Side-chain substitutions in a minibinder against a thioredoxin family protein

The target is a thioredoxin family protein from a Betaproteobacteria bacterium.

Target sequence: MPRRSSLNSQASTTSPAMPATACIESAMVVVSCLCAEWCDTCVDYRPGFLALAQKFPDAQFRWIDIEDQADEVGDLEVENFPTIRVTRGSEVLFHGTQLPIHAHLERLLEELFARQGK

Starting binder sequence: PRKFSRRSIIKMVKRFVKFIKRKIRNGLSPNSPPIRRMIRRFARKFDERGQGEEAYRIFRKILFQ

The predicted pose of the binder on its target:
């Protein structure tokens, strides 16, 4: 089943049951953590950030290094770490610095997903 | 790894210098091990792309302005 599980990654968590265009692939929620390898807070935060994805299978979690992915970061405001950015397609649901406490991120995501009518 | 554009290097250095200056303002000595470690790690990203000299020139310019 390794073939099937690779193929099923999108189908296991996200439900496109909504009839509107908002249920297409561009409506997937992406949770990005913008961080720098030179910052110890970032190094310490990363494992728990990625592990939190298991509680939110309908979202894509991304670790964004502000140097390695500099083109993607562009002109985004990143003054301190971690900086959390939550988007759905082109809509920015949240962008801001957070304390490096995974429970705070978990609570933020619970609130954001409640508003999405999941 | 792909080389950084000059515009990207400037943005990264400005952000890094701002971050370091804030740490110093908040009590870290400029020559302390945490500061030296951060500078060393930051520089490594440019060195591994063959851009260490370019990044150093930009860093000096921004630091001394």
């Amino acid at each position: 089943m390794p073939r099937r599980s690779s193929l099923n990654s999108q189908a296991s968590t996200t439900s496109p049951a909504m009839p509107a265009t908002a249920c297409i692939e561009s409506a997937m929620v992406v949770v990005s953590c913008l961080c720098a390898e030179w910052c110890d807070t970032c190094v310490d935060y990363r494992p728990g950030f990625l592990a939190l994805a298991q509680k939110f299978p309908d979202a894509q979690f991304r670790w964004i290094d502000i140097e390695d992915q500099a083109d993607e970061v562009g002109d985004l405001e990143v003054e301190n770490f971690p900086t959390i950015r939550v988007t759905r397609g082109s809509e920015v649901l949240f962008h801001g610095t957070q304390l490096p406490i995974h429970a705070h991120l978990e609570r933020l995501l619970e609130e954001l997903f409640a508003r999405q009518g999941k | 790894p792909r080389k950084f554009s000059r515009r990207s290097i400037i943005k990264m250095v400005k952000r890094f210098v701002k971050f370091i200056k804030r740490k110093i303002r908040n009590g870290l000595s400029p020559n302390s091990p945490p500061i030296r470690r951060m500078i060393r790690r930051f520089a490594r990203k440019f060195d591994e792309r063959g851009q260490g000299e370019e990044a150093y020139r930009i860093f000096r310019k921004i630091l001394f302005q």

All structures and outcomes here are computed predictions, and none has been confirmed by experiment.

Met38Tyr, in the binder's second helix, ranks far lower than the starting design, which serves as the baseline. Methionine lies against the target's Trp38, whereas tyrosine rests on the target's Asp40 and hydrogen-bonds to it. Binder Arg22 also loses its hydrogen bond to the backbone of target Glu79, so the bulky ring may disturb the wider fit.

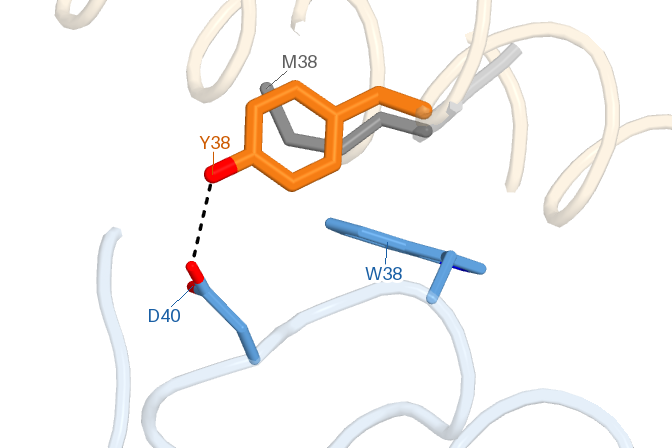
Met38Tyr, with the old side chain in gray, the new one in orange, and target Trp38 and Asp40 in blue. Only one of the repeated predictions is pictured each time, with dashes for its possible hydrogen bonds; only those that persist from model to model count as bonds in the text.

Arg22Lys, in the first helix, gives a poorer predicted binder. Arginine lies along target Asn80 and hydrogen-bonds to it and to the backbone of Glu79, while lysine only grazes Glu79. Since the charge is unchanged, this target loop probably favors the broad, hydrogen-donating guanidinium group.

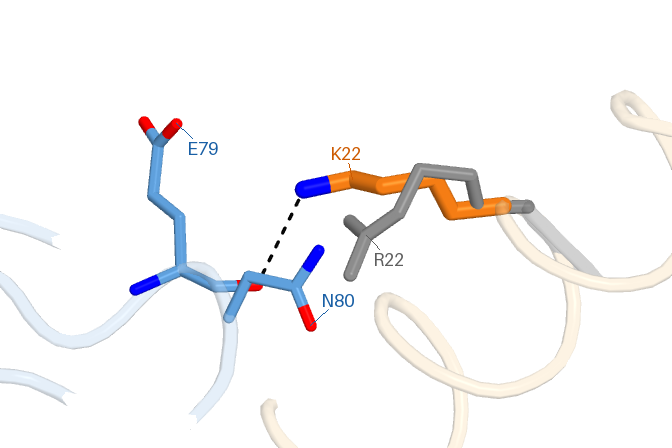
Arg22Lys beside target Glu79 and Asn80.

Lys11Tyr, also in the first helix, ranks lower. A salt bridge to target Asp75 gives way to packing against Gly74 and Asp75, and binder Lys45 no longer rests on target Glu37. The ring apparently does not make up for these losses.

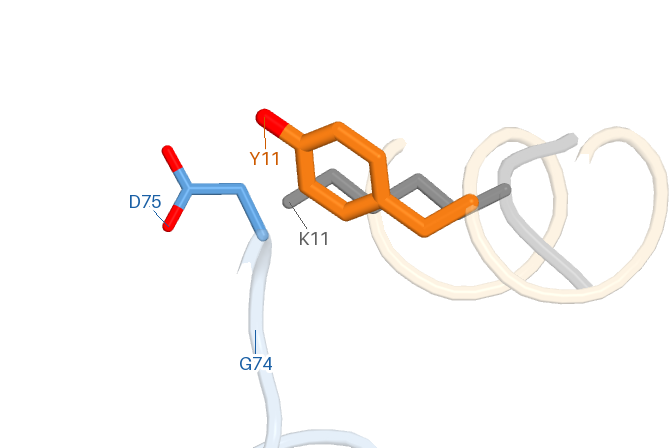
Lys11Tyr with target Gly74 and Asp75.

Phe16Ile + Phe42Lys alters both helices and is a far poorer predicted binder. In the baseline, both phenylalanines press against target Trp38, and Phe42 also meets target Glu67. The variant cannot be placed reliably on the target. Loss of aromatic packing around the tryptophan is a plausible cause, but neither substitution can be singled out.

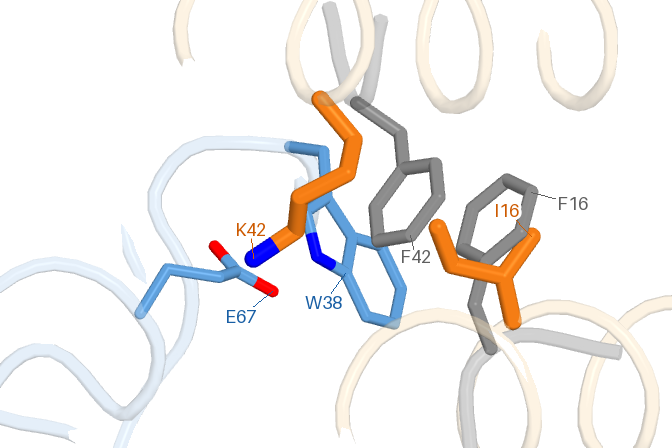
Phe16Ile + Phe42Lys, overlaid on the baseline's pose, with target Trp38 and Glu67.

With Lys45His in the second helix, the design ranks lower. Lysine forms salt bridges with the target's Glu37, Asp65 and Asp68. The shorter, mostly neutral histidine keeps the packing against Glu67 but offers only a hydrogen bond to Asp68. This acidic cluster seems to need a full positive charge, even though binder Arg44 now pairs with target Glu37.

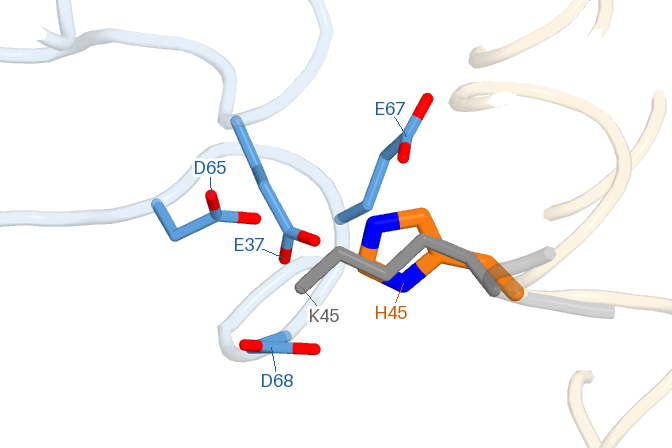
Lys45His among target Glu37, Asp65, Glu67 and Asp68.

Phe4Leu + Arg41Glu, in the binder's N-terminal loop and second helix, ranks far lower. Position 4 only brushes target Glu67 in either form. Position 41 stays against target Trp38 but loses its salt bridge to Asp40. Placing an acid near that aspartate is the likelier cause, although the substitution is not tested alone.

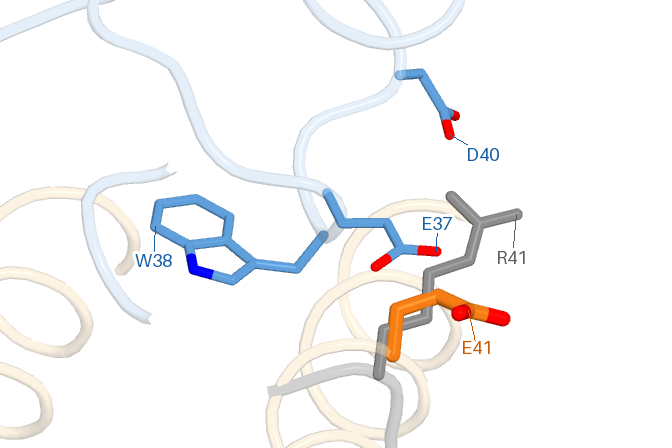
Arg41Glu with target Glu37, Trp38 and Asp40.

Lys45Arg is a poorer predicted binder than the baseline. Arginine keeps lysine's salt bridges and trades packing against target Glu67 for a salt bridge to it, while binder Lys11 gains a hydrogen bond to the backbone of target Gly74. These contacts do not explain the decline.

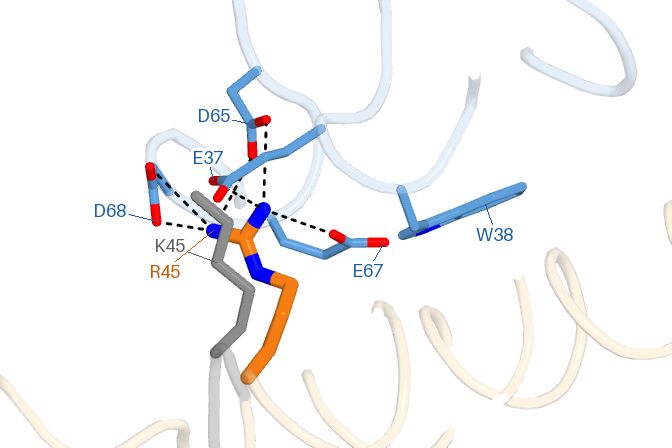
Lys45Arg among target Glu37, Trp38, Asp65, Glu67 and Asp68.

The variant Phe4His + Phe19Thr ranks lower. Histidine hydrogen-bonds to the backbone of target Glu67, and binder Arg44 gains a salt bridge to target Glu37. In the first helix, Phe19 spans the target's Trp38 and Phe81, whereas threonine reaches only Trp38. A small, branched side chain may cover this aromatic surface poorly, though the pairing leaves the cause open.

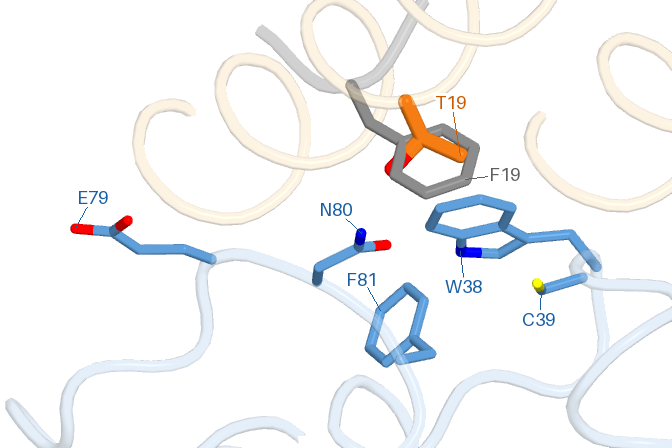
Phe19Thr with target Trp38, Cys39, Glu79, Asn80 and Phe81.

Arg2Ser + Arg7His, in the N-terminal loop and first helix, ranks about level with the baseline. Arg2 had a salt bridge to target Asp71, and Arg7 a marginal contact with target Asp75. Neither replacement engages the target consistently, which suggests that those contacts contribute little.

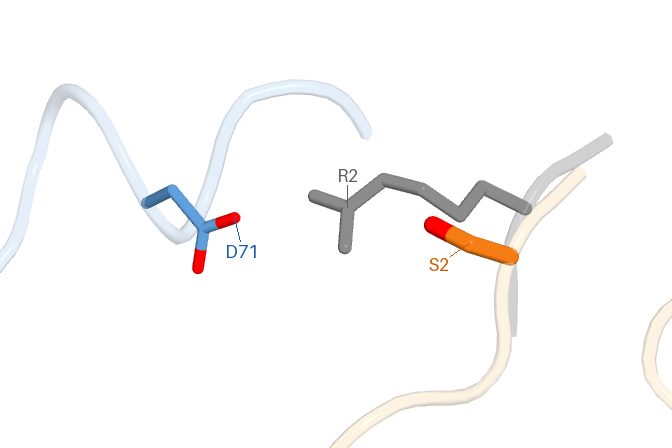
Arg2Ser with target Asp71.

Phe4His alone gives a better predicted binder and becomes the baseline. Phenylalanine skims target Glu67, and histidine skims both Glu67 and Ala70. A more polar ring may suit the acidic surroundings, but such faint contacts explain little. The result does point to Phe19Thr as the liability in the earlier pair.

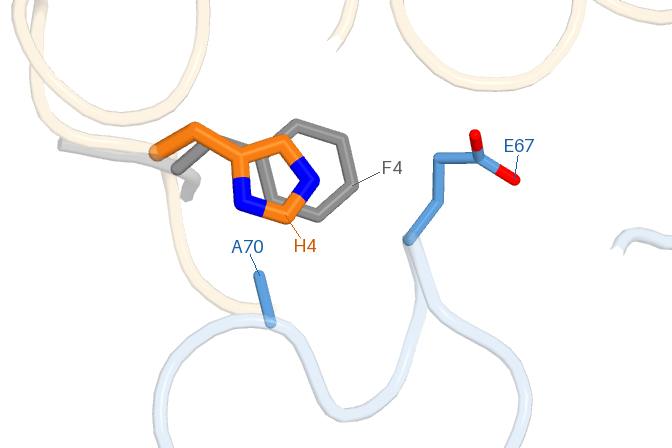
Phe4His near target Glu67 and Ala70.

Arg37Met, in the second helix, ranks lower than this new baseline. The salt bridge to target Asp40 disappears, and methionine finds no lasting contact of its own. Binder Met38 also comes away from target Trp38, so the charge pair may help hold this part of the helix in place.

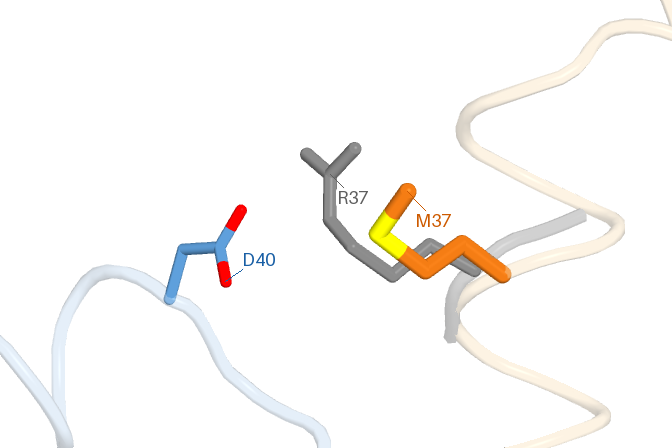
Arg37Met with target Asp40.

Lys45Arg, now made alongside His4, leaves the ranking essentially unchanged. In this baseline lysine pairs with target Glu37 and Asp68, and arginine extends the network to Asp65 and Glu67 while keeping the same packing. In neither background do its additional salt bridges bring a predicted advantage.

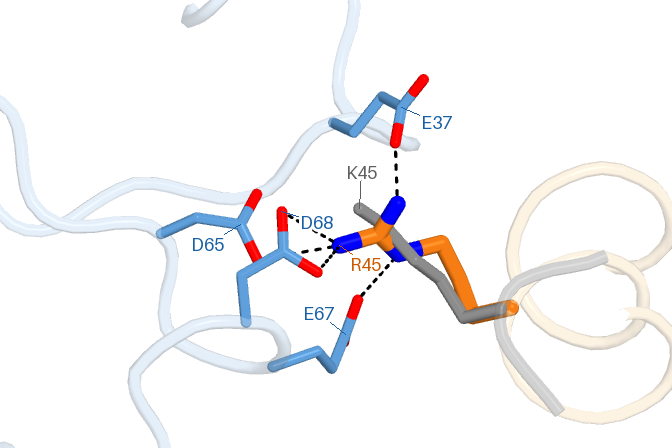
Lys45Arg with target Glu37, Asp65, Glu67 and Asp68.

Arg37Leu yields a poorer predicted binder. Like methionine, leucine gives up the salt bridge to target Asp40 and settles on nothing else, and binder Met38 again leaves target Trp38. A hydrophobic side chain, straight or branched, seems unable to stand in for the charge.

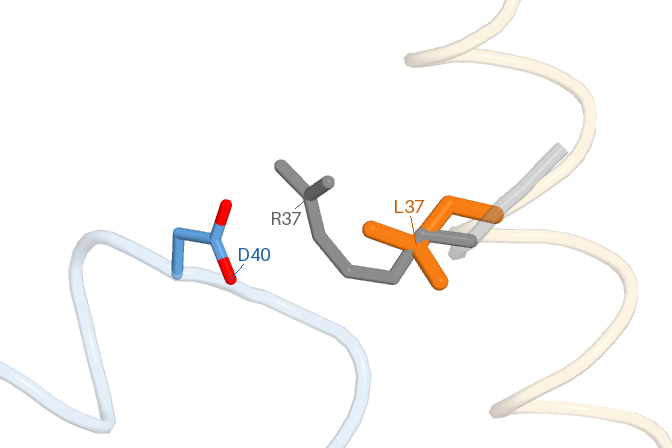
Arg37Leu with target Asp40.

Met38Gln ranks higher and joins His4 in the baseline. The side chain moves from target Trp38 to Asp40, resting against it and hydrogen-bonding to its backbone. Binder Phe19 gains contact with target Cys39, although binder Lys45 loses its packing against target Glu37 and Glu67, and binder Glu48 nears the like-charged target Asp68. Tyrosine also bonded to Asp40, so glutamine's advantage may lie in reaching the backbone with a slim, flexible amide.

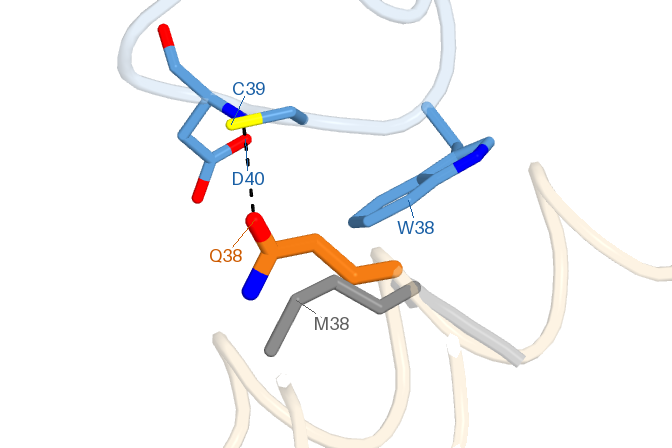
Met38Gln beside target Trp38, Cys39 and Asp40.

Arg37Asn makes a far poorer predicted binder. Asparagine loses the salt bridge to target Asp40 and has no persistent contact. Elsewhere, binder Arg2 parts from target Asp71, binder Glu48 withdraws from target Asp68, and binder Arg41 gains a hydrogen bond to the backbone of target Trp38. Polarity without arginine's charge and reach appears insufficient at position 37.

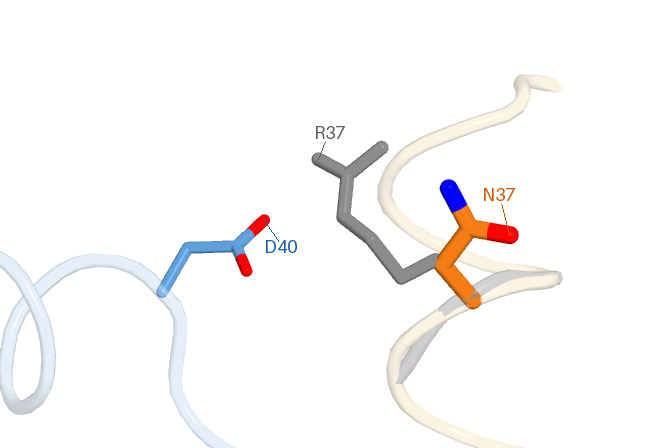
Arg37Asn with target Asp40.

Arg41His, a turn further along the second helix, ranks far lower. Arginine both lies against target Trp38 and pairs with Asp40, and with histidine the binder's placement becomes too uncertain to read contacts from. Together with the variant containing Arg41Glu, this suggests that the position needs a long, positively charged side chain.

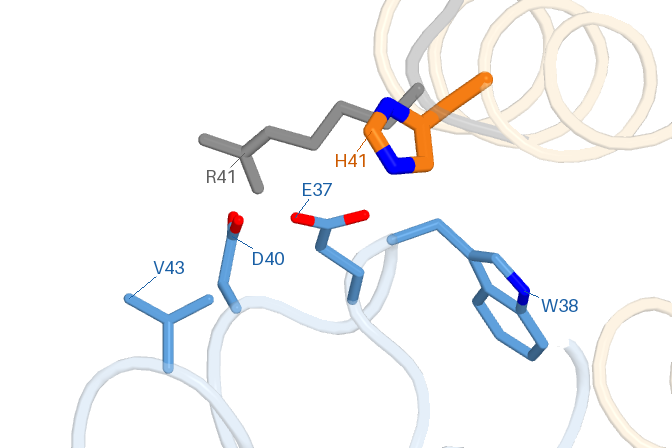
Arg41His with target Glu37, Trp38, Asp40 and Val43.

His4Tyr + Phe19His is a better predicted binder, and both substitutions enter the baseline. Where His4 only grazed target Glu67, tyrosine hydrogen-bonds to Asp68. His19 stays against target Trp38 but gives up Cys39 and Phe81. Binder Gln38 adds a hydrogen bond to target Asp40, and binder Lys45 regains its packing. Meanwhile binder Arg2 releases target Asp71, and binder Lys11 releases target Gly74 and Asp75. Tyrosine's longer reach may help, but the gain cannot be assigned to either substitution.

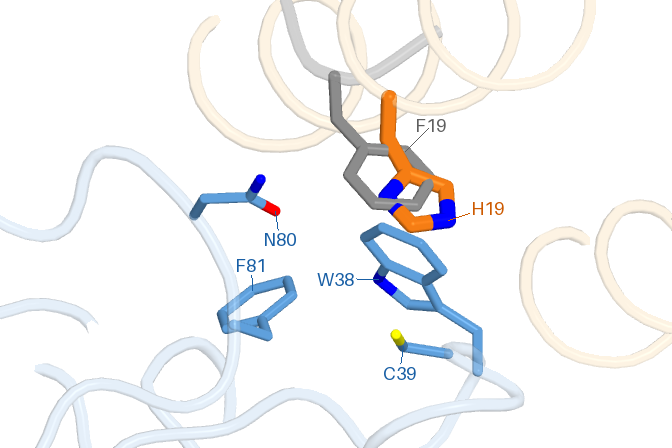
Phe19His with target Trp38, Cys39, Asn80 and Phe81.

Gln38Arg ranks far lower. Glutamine's packing and hydrogen bonds with target Asp40 vanish, and arginine scarcely meets target Trp38. Binder Tyr4 loses target Asp68, and binder Arg15 shifts from target Ile66 and the Val78 backbone to the Gly74 backbone. Binder Lys18 and His19 gain packing against target Glu79 and Phe81, respectively. Despite its complementary charge, arginine may be too long to fit beside Asp40.

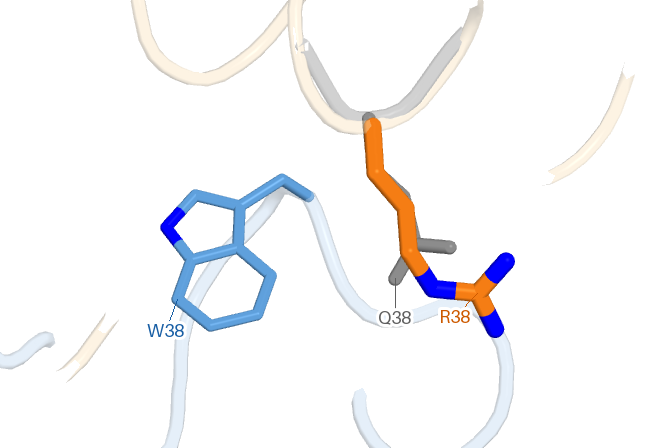
Gln38Arg with target Trp38, the earlier binder overlaid on the variant's pose.

The best design overall carries Phe4Tyr + Phe19His + Met38Gln relative to the start. It is a far better predicted binder than the starting design, and its interface is modelled with confidence.

Final binder sequence: PRKYSRRSIIKMVKRFVKHIKRKIRNGLSPNSPPIRRQIRRFARKFDERGQGEEAYRIFRKILFQ

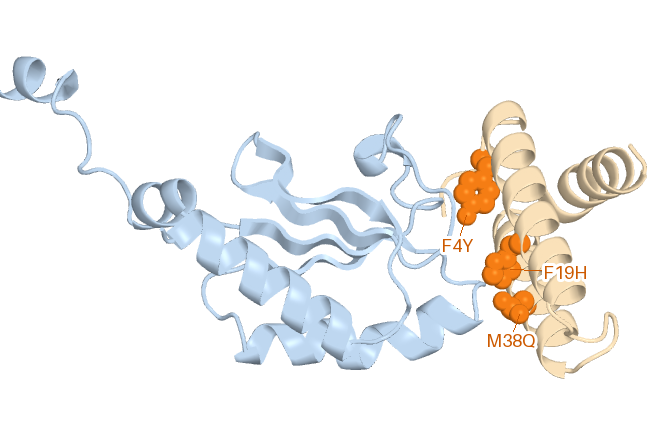
The whole final complex, with the target in pale blue, the binder in pale orange, and the side chains that differ from the start as orange spheres.

The predictions favor a binder that surrounds the target's Trp38 and meets the nearby acids with positive charge. Binder Phe16, His19, Arg41 and Phe42 enclose the tryptophan. Rings seem preferable at positions 16, 19 and 42, though the evidence comes from paired substitutions, and position 19 need not reach target Phe81. The target's Asp40 is best served by arginines at binder positions 37 and 41, with glutamine at 38 supplying hydrogen bonds.

The target's acidic cluster of Glu37, Glu67 and Asp68 favors lysine at binder position 45, where arginine is at best equal. Binder position 22 prefers arginine to lysine against target Glu79 and Asn80, and position 4 appears to suit a polar ring. Binder Met12, Arg15, Lys18 and Arg49 also line the final interface, but their preferences are untested.

The predictions disfavor removing the positive charge at binder positions 37, 41 or 45, placing tyrosine or arginine at 38, placing tyrosine at 11, and stripping the rings from around target Trp38. Added salt bridges or hydrogen bonds do not by themselves raise the ranking, and seem to help only when the side chain also fits its site.